# Mutating a minibinder against peptide deformylase

The target was peptide deformylase from Alphaproteobacteria.

Target sequence: MASYASQKYEGILTCDDDEENILRTPTSFLDRKDWGIARLTIEKLRTVRNNVLKGGAGLAAPQIGILLPIFIYTPNRTTEGLIDVINPSFEPLEKQTVDGYEACFSEPFRCTRLTRWKAIKCRYQDLTGQWQDVILKDFAAKVFQHEMDHFQGKLTVDHPSAKTETFAEEQAFKDYMNKVLQDDSKTYEAS

Starting binder sequence: MIEIDLTGLSRKEAKKRVLKALKEEAGEDDEDDDESDVQLFVYEPDIVAARYKGELTMFEPIR

Backbone model:
Amino acid sequence: MASYASQKYEGILTCDDDEENILRTPTSFLDRKDWGIARLTIEKLRTVRNNVLKGGAGLAAPQIGILLPIFIYTPNRTTEGLIDVINPSFEPLEKQTVDGYEACFSEPFRCTRLTRWKAIKCRYQDLTGQWQDVILKDFAAKVFQHEMDHFQGKLTVDHPSAKTETFAEEQAFKDYMNKVLQDDSKTYEAS
Amino acid sequence: MIEIDLTGLSRKEAKKRVLKALKEEAGEDDEDDDESDVQLFVYEPDIVAARYKGELTMFEPIR
Repeated sequence: MASYASQKYEGILTCDDDEENILRTPTSFLDRKDWGIARLTIEKLRTVRNNVLKGGAGLAAPQIGILLPIFIYTPNRTTEGLIDVINPSFEPLEKQTVDGYEACFSEPFRCTRLTRWKAIKCRYQDLTGQWQDVILKDFAAKVFQHEMDHFQGKLTVDHPSAKTETFAEEQAFKDYMNKVLQDDSKTYEAS
Repeated sequence: MIEIDLTGLSRKEAKKRVLKALKEEAGEDDEDDDESDVQLFVYEPDIVAARYKGELTMFEPIR
């Protein structure tokens, strides 16, 4: 279950190679008339996530060069649990926050500790165009908030509270990630 | 849906050809437009969507 990038993946824009500045450009709401494009975008996101990345909790369209407010994510950590998300928004359900570690396929060799809302109320459209209202907590809430940042042109390193470790050497990065991911799992297991 | 041949083009040349096609559909002839204002979203080697001045248009290959 790879949640971090120790390489440049084919078809994934990174902070080091985004010549058109897609990752740092906010998205705009997608009009219902363009749902054919939404369907194609989700198909490509799922193909890249499953065949290129071979894992990951979420993937947003800007990461594959498509500046649209669309991502996929799996709140239960399985491929079968991938959910299509179009035009999302969220607000905190409670004022409680959690500090945790995040990595991103678009931020190779980087791991960021930052603060997220522990629980959120989300609203988004599915491929039928119907609005969904869901409450997310803990891991799922963290993933949703992470993917939402891409729609604001924001990477994990851009957060005011962010504390980012950057690595030059692959093994040191992998060793660090194994340690911090273990620490993060203790947080979610306690809740 | 507009048919277009982008085979073998660089990203910059693809944007130029897309921009030309969009202007022909609109009946415009403004040669001062800059292709850097075109965003291309690639789905298949042959299927793209272009955003220009806030509008999305789908292109497919010539058959």

All structures and binding effects described here were predicted by computation, not measured in a laboratory.

## Variant 1

Gln39Tyr, Leu40Glu, Phe41Leu and Tyr43Phe, all in the binder's first strand, were predicted to weaken binding greatly. Originally, binder Phe41 lay against target Ile66, Leu67 and Leu68, while Tyr43 touched target Leu40 and Ile66 and hydrogen-bonded to Thr41. The variant could not be placed reliably on this largely hydrophobic patch, and no single mutation could be blamed.

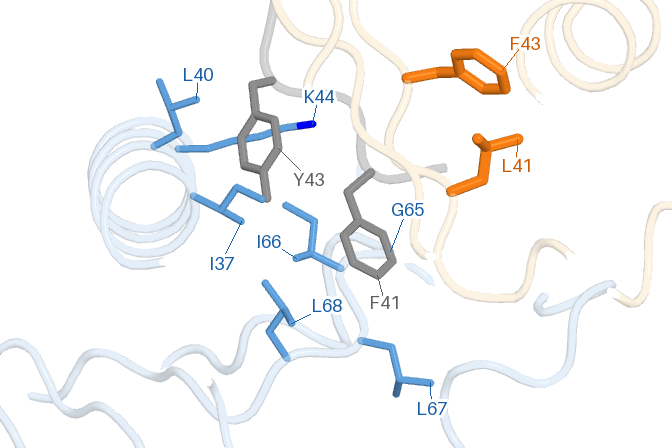
Tyr43Phe and Phe41Leu overlaid on the earlier pose near target Leu40 and Ile66, with old side chains gray, new ones orange and target residues blue. The close-ups each come from a single predicted structure, whose polar contacts are dashed; the text follows the consensus of the predictions, so the two can differ.

## Variant 2

Leu40Tyr, Phe41Tyr and Tyr43Asp made the starting design far less likely to bind, by the model. No dependable complex emerged. Aspartate at binder position 43 would put a charge against target Leu40 and Ile66, a plausible penalty, though it was not tested alone.

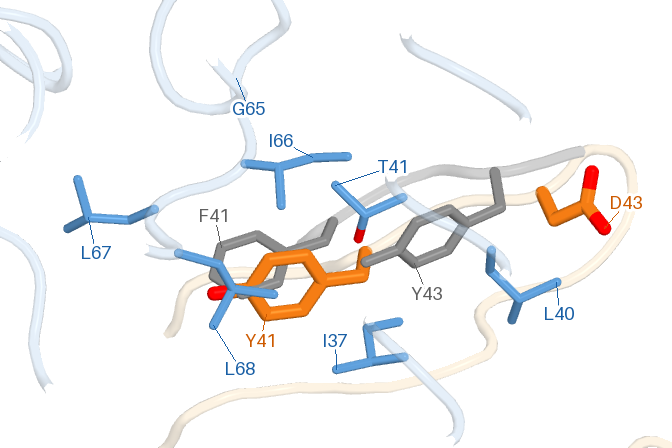
Phe41Tyr and Tyr43Asp beside target Leu40, Thr41 and Ile66.

## Variant 3

Arg11Glu, Lys15Arg, Tyr43Trp and Arg51Gly were predicted to impair binding severely, leaving the binder's placement uncertain. Arg11 and Lys15, on its first helix, had formed salt bridges with target Glu20, which a glutamate would probably repel. Glycine also removed the Arg51 side chain, which had hydrogen-bonded to the backbone of target Leu67.

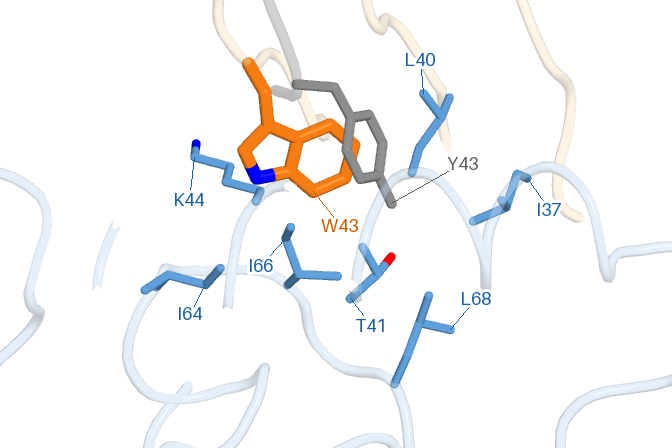
Tyr43Trp superimposed on the earlier pose, near target Ile37, Leu40 and Ile66.

## Variant 4

With Arg11Phe, Gln39Val, Phe41Leu and Tyr43Leu, the design was much less likely to bind, by the model. Phenylalanine could not preserve the salt bridge to target Glu20, and binder position 41 lost its ring. Either might have mattered, but there was no trustworthy complex to inspect.

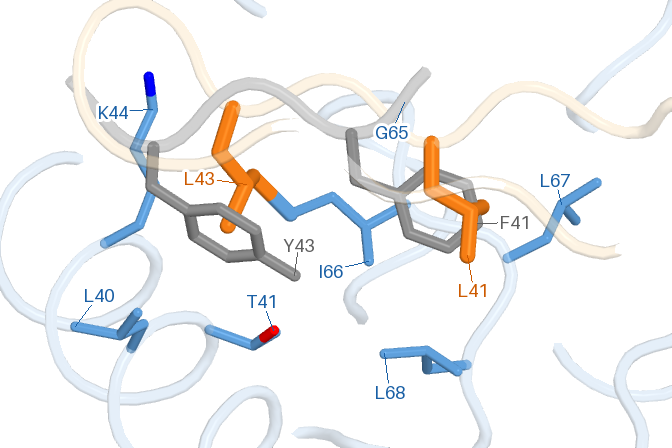
Tyr43Leu and Phe41Leu with target Leu40, Ile66 and Leu67.

## Variant 5

Phe41Tyr, Tyr43Leu, Met58Gln and Pro61Val were predicted to strengthen binding, and all were carried forward into the best design so far. Binder Tyr41 still covered target Ile66, Leu67 and Leu68. Leu43 gave up target Thr41 but reached Ile37 alongside Leu40 and Ile66, and binder Ile47 settled against target Leu40.

There were apparent costs. Binder Gln58 only grazed target Ile37 and Leu40, where methionine had packed, binder Arg51 lost its hydrogen bond, and binder Glu44 approached the like-charged target Glu43. Loop position 61 made no lasting contact either way. A better hydrophobic fit may have outweighed those costs.

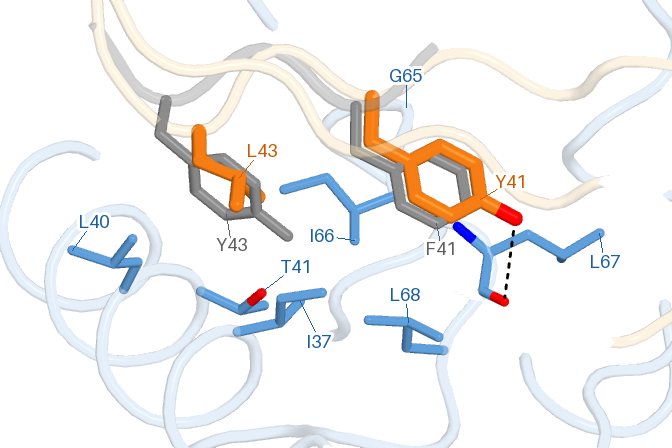
Tyr43Leu and Phe41Tyr among target Ile37, Leu40, Ile66 and Leu67.

## Variant 6

Adding Gln39Tyr, Val42Trp and Ala49Met was predicted to weaken binding sharply, and no clear binding mode remained. Each mutation added bulk. Ala49, in the binder's second strand, had sat directly against target Ile37, so methionine may have crowded the interface there.

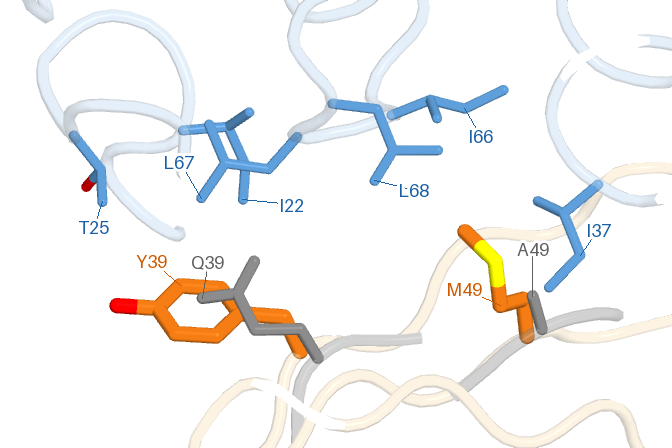
Gln39Tyr and Ala49Met near target Ile22, Ile37 and Leu67.

## Variant 7

Arg11Glu, Lys15Arg, Leu43Arg and Glu44Asp made binding far less likely, by the model. Without a reliable complex, the old contacts offered the best clues: Glu11 would face the acidic target Glu20, and Arg43 would bring a charge among target Ile37, Leu40 and Ile66.

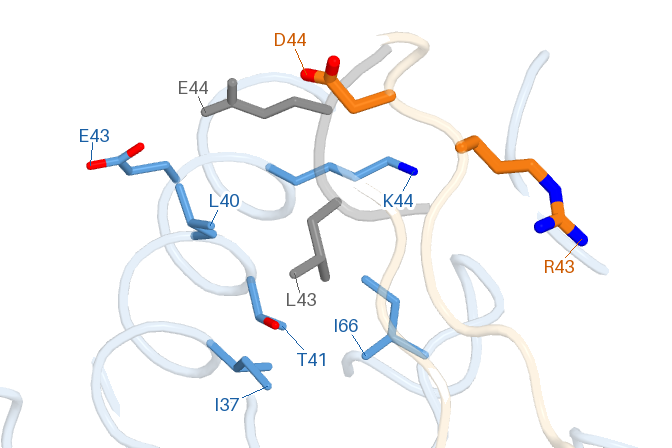
Leu43Arg and Glu44Asp laid over the earlier pose, beside target Leu40, Glu43 and Ile66.

## Variant 8

Val42Tyr, Leu43Ile and Glu44Asp were predicted to impair binding. Binder position 42 kept its backbone hydrogen bond to target Lys44, and Asp44 no longer sat close to target Glu43. However, Ile43 touched only target Leu40, losing Ile37 and Ile66. Isoleucine branches closer to the backbone than leucine does, which may have limited its reach across the patch.

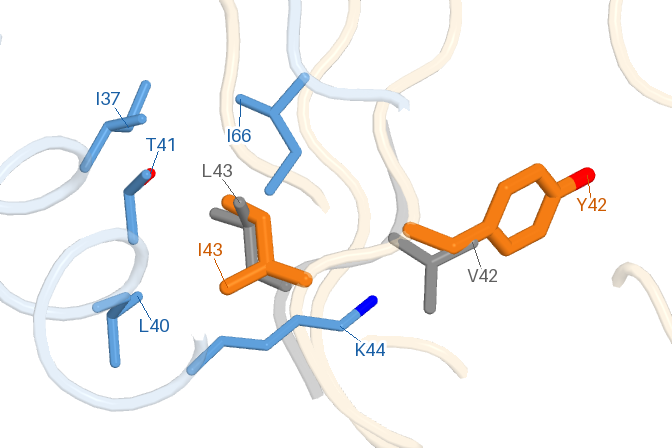
Leu43Ile and Val42Tyr with target Ile37, Leu40, Lys44 and Ile66.

## Variant 9

Met1Pro, Glu44Lys and Glu60Gln were predicted to improve binding, and all three joined the best design so far. Binder positions 1 and 60 had no persistent target contact before or after. Binder Lys44 only brushed target Leu40 and Glu43, so the gain may have come from relieving repulsion with Glu43, as no salt bridge appeared. That mutation was not tested separately.

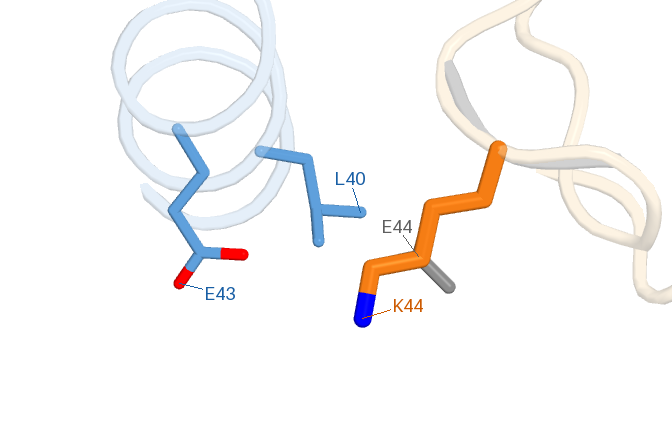
Glu44Lys beside target Leu40 and Glu43.

## Variant 10

Gln39Leu, Lys44Tyr, Leu56Tyr and Gln58Met were predicted to weaken binding greatly. Yet binder Leu39 gained packing against target Ile22 and Leu67, and Tyr44 rested on target Leu40 and hydrogen-bonded to Glu43. Third-strand positions 56 and 58 kept their partners. Binder Leu43 did lose target Ile37, but the contacts did not explain so large a drop.

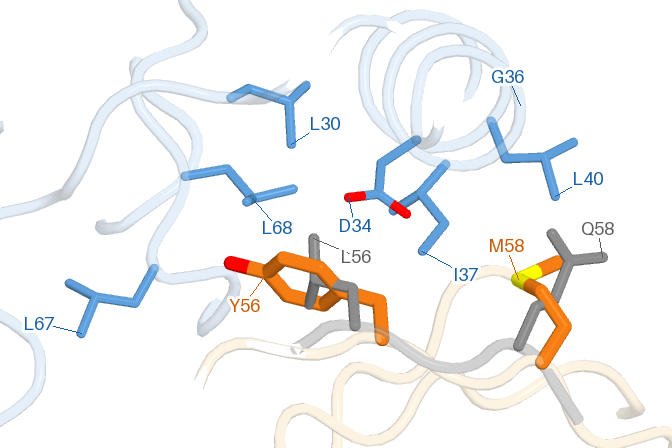
Leu56Tyr and Gln58Met near target Asp34, Ile37 and Leu68.

## Variant 11

The combination of Leu40Ile, Val42Thr, Leu43Val and Gln58Ser was much less likely to bind, by the model. Binder Thr42 preserved the backbone hydrogen bond, but Val43 reached only target Leu40, as isoleucine had. Ser58 scarcely met target Ile37, and binder position 40 lost its faint contact with target Gly65. Thinner coverage of the hydrophobic patch was a likely cause.

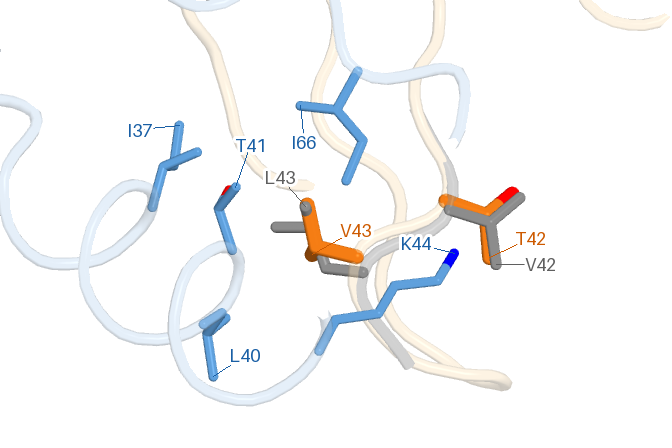
Leu43Val and Val42Thr with target Ile37, Leu40 and Lys44.

## Variant 12

Arg11Lys, Glu28Asp, Tyr41Phe and Leu43Phe left predicted binding about the same and were not kept. Binder Lys11 maintained the salt bridge to target Glu20, while loop position 28 stayed out of contact. Phe41 kept its packing but lost the hydrogen bond that Tyr41 now made to the backbone of target Leu67. Phe43 covered leucine's partners plus target Thr41, suggesting that either side chain could span the patch.

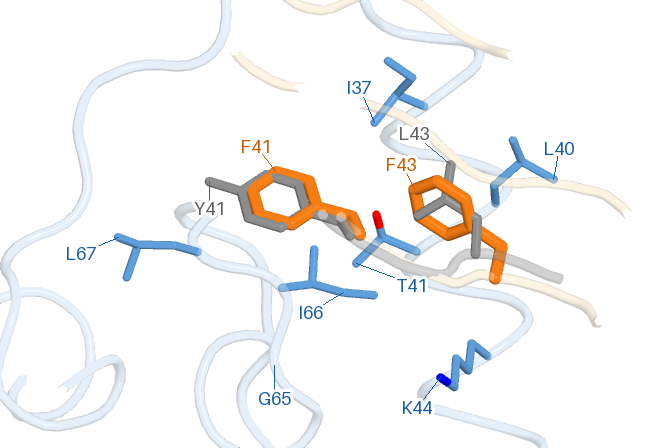
Leu43Phe and Tyr41Phe among target Ile37, Leu40, Thr41 and Leu67.

## Variant 13

Arg11Gln, Gln39Gly, Lys44Met and Ile47Val were predicted to impair binding severely, with no convincing placement on the target. Possible causes included losing the charge opposite target Glu20, loosening the first strand with glycine, and shortening binder Ile47 where it had met target Leu40.

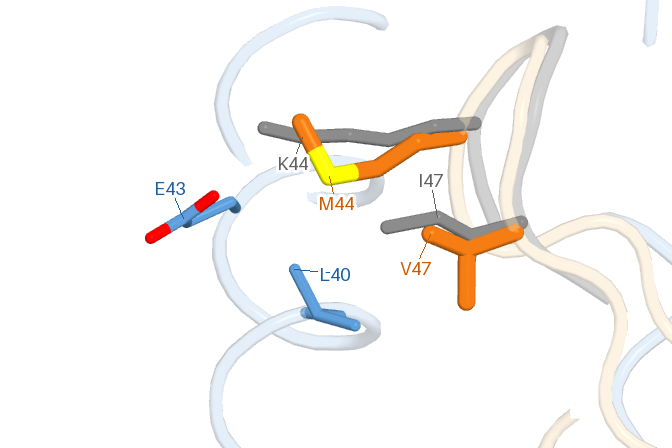
Lys44Met and Ile47Val overlaid on the earlier pose, near target Leu40 and Glu43.

## Variant 14

Gln39Ala, Lys44Asp, Glu55Arg and Leu56Phe made the design far less likely to bind, by the model. Binder Phe56 kept leucine's contacts with target Asp34, Ile37 and Leu68, while positions 39 and 44 lost their light ones. Glu55Arg broke the salt bridge to target Lys33. The charge reversals may both have hurt, since Asp44 also restored an acid at the position nearest target Glu43 in earlier designs.

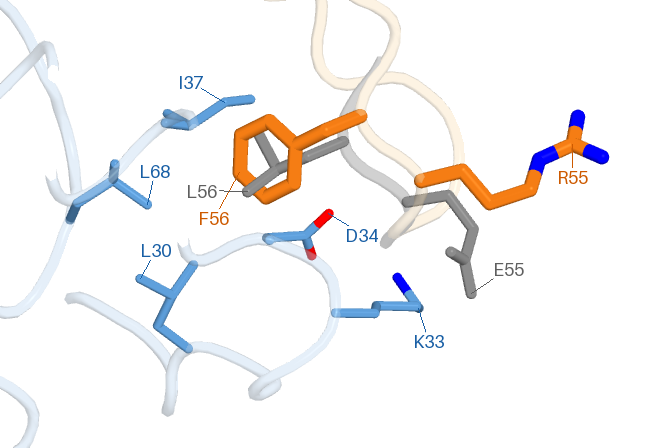
Leu56Phe and Glu55Arg beside target Lys33, Asp34 and Ile37.

## Variant 15

Ile4Val, Arg11Lys, Glu25Ala and Tyr41Phe were predicted to leave binding essentially unchanged, so the best design so far stood. Binder positions 4 and 25 did not engage the target, and Lys11 again paired with target Glu20. Phe41 kept its packing without the hydrogen bond, suggesting that the ring mattered more than the hydroxyl.

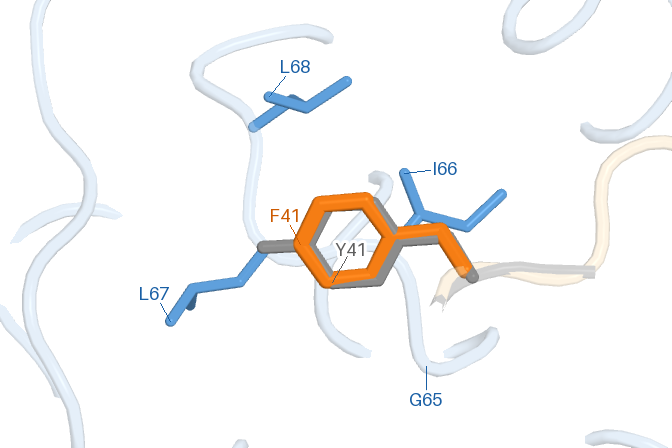
Tyr41Phe against target Ile66, Leu67 and Leu68.

## Variant 16

With Glu25Ala, Tyr52Phe and Ile62Val, the design was about as likely to bind, by the model, and none was adopted. These positions, in the binder's first helix, second strand and a loop respectively, made no sustained target contact before or after.

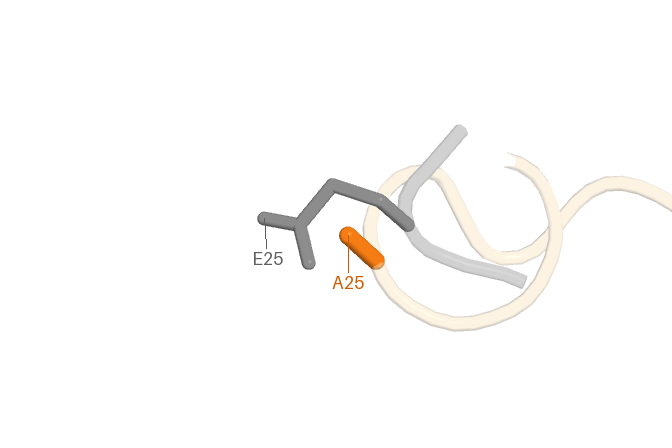
Glu25Ala, with no target residue near enough to draw.

## Variant 17

Arg11Gln, Gln39Glu, Leu43Arg and Arg51Asn were predicted to weaken binding drastically, and the complex could not be modelled with confidence. Binder Gln39 and Arg51 had only skimmed the target. The likelier culprits were the lost charge opposite target Glu20 and an arginine facing target Ile37, Leu40 and Ile66.

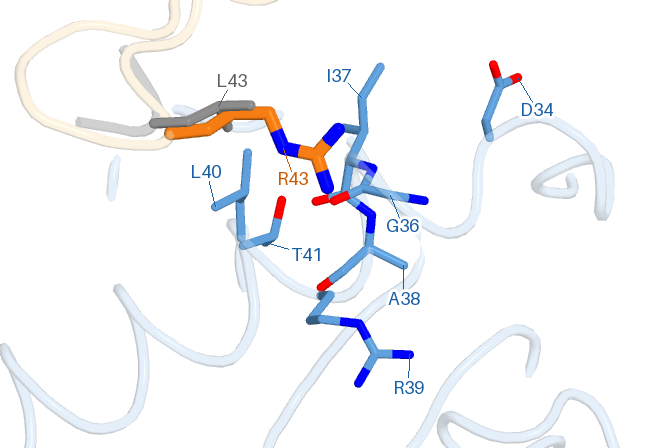
Leu43Arg superimposed on the earlier pose, near target Ile37, Leu40 and Thr41.

## Variant 18

Arg11Lys, Tyr41Phe, Leu43Phe and Tyr52Phe made no appreciable difference to predicted binding and were not retained. As in variant 12, binder Lys11 paired with target Glu20, Phe41 packed without its predecessor's hydrogen bond, and Phe43 added target Thr41. Binder position 52 remained outside the interface.

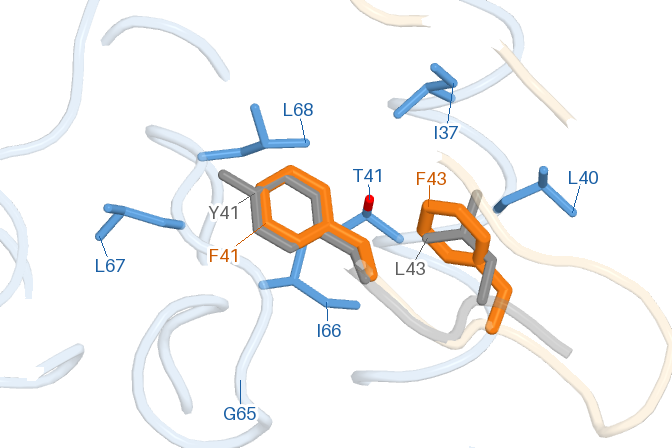
Leu43Phe and Tyr41Phe with target Leu40, Thr41, Ile66 and Leu68.

## The best design overall

Variant 9 was the best design overall and was predicted to bind better than the start. It carried Met1Pro, Phe41Tyr, Tyr43Leu, Glu44Lys, Met58Gln, Glu60Gln and Pro61Val.

Final binder sequence: PIEIDLTGLSRKEAKKRVLKALKEEAGEDDEDDDESDVQLYVLKPDIVAARYKGELTQFQVIR

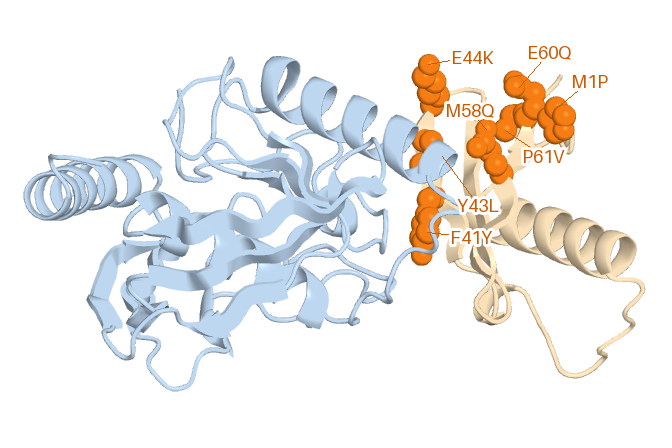
The whole final complex, with the target pale blue, the binder pale orange and side chains that differ from the start as orange spheres.

## What this target wants from a binder

The predictions favored broad coverage of the hydrophobic patch formed by target Ile37, Leu40 and Ile66 through Leu68. On the binder, that meant tyrosine or phenylalanine at 41 and leucine or phenylalanine at 43, supported by Ile47, Ala49, Leu56 and Gln58. Binder position 42 supplied a backbone hydrogen bond to target Lys44.

Around the patch, they favored complementary charges: arginine or lysine at binder position 11, together with Lys15, opposite target Glu20; binder Glu55 opposite target Lys33; and lysine over an acid at binder position 44, near target Glu43.

They disfavored variants with a charged side chain, isoleucine or valine at binder position 43, leucine at 41, methionine at 49, or broken salt bridges at 11 or 55. Every variant that replaced binder Gln39 also fared far worse, although its light contacts did not explain why. Because mutations always came in groups, these preferences remain inferences from combinations.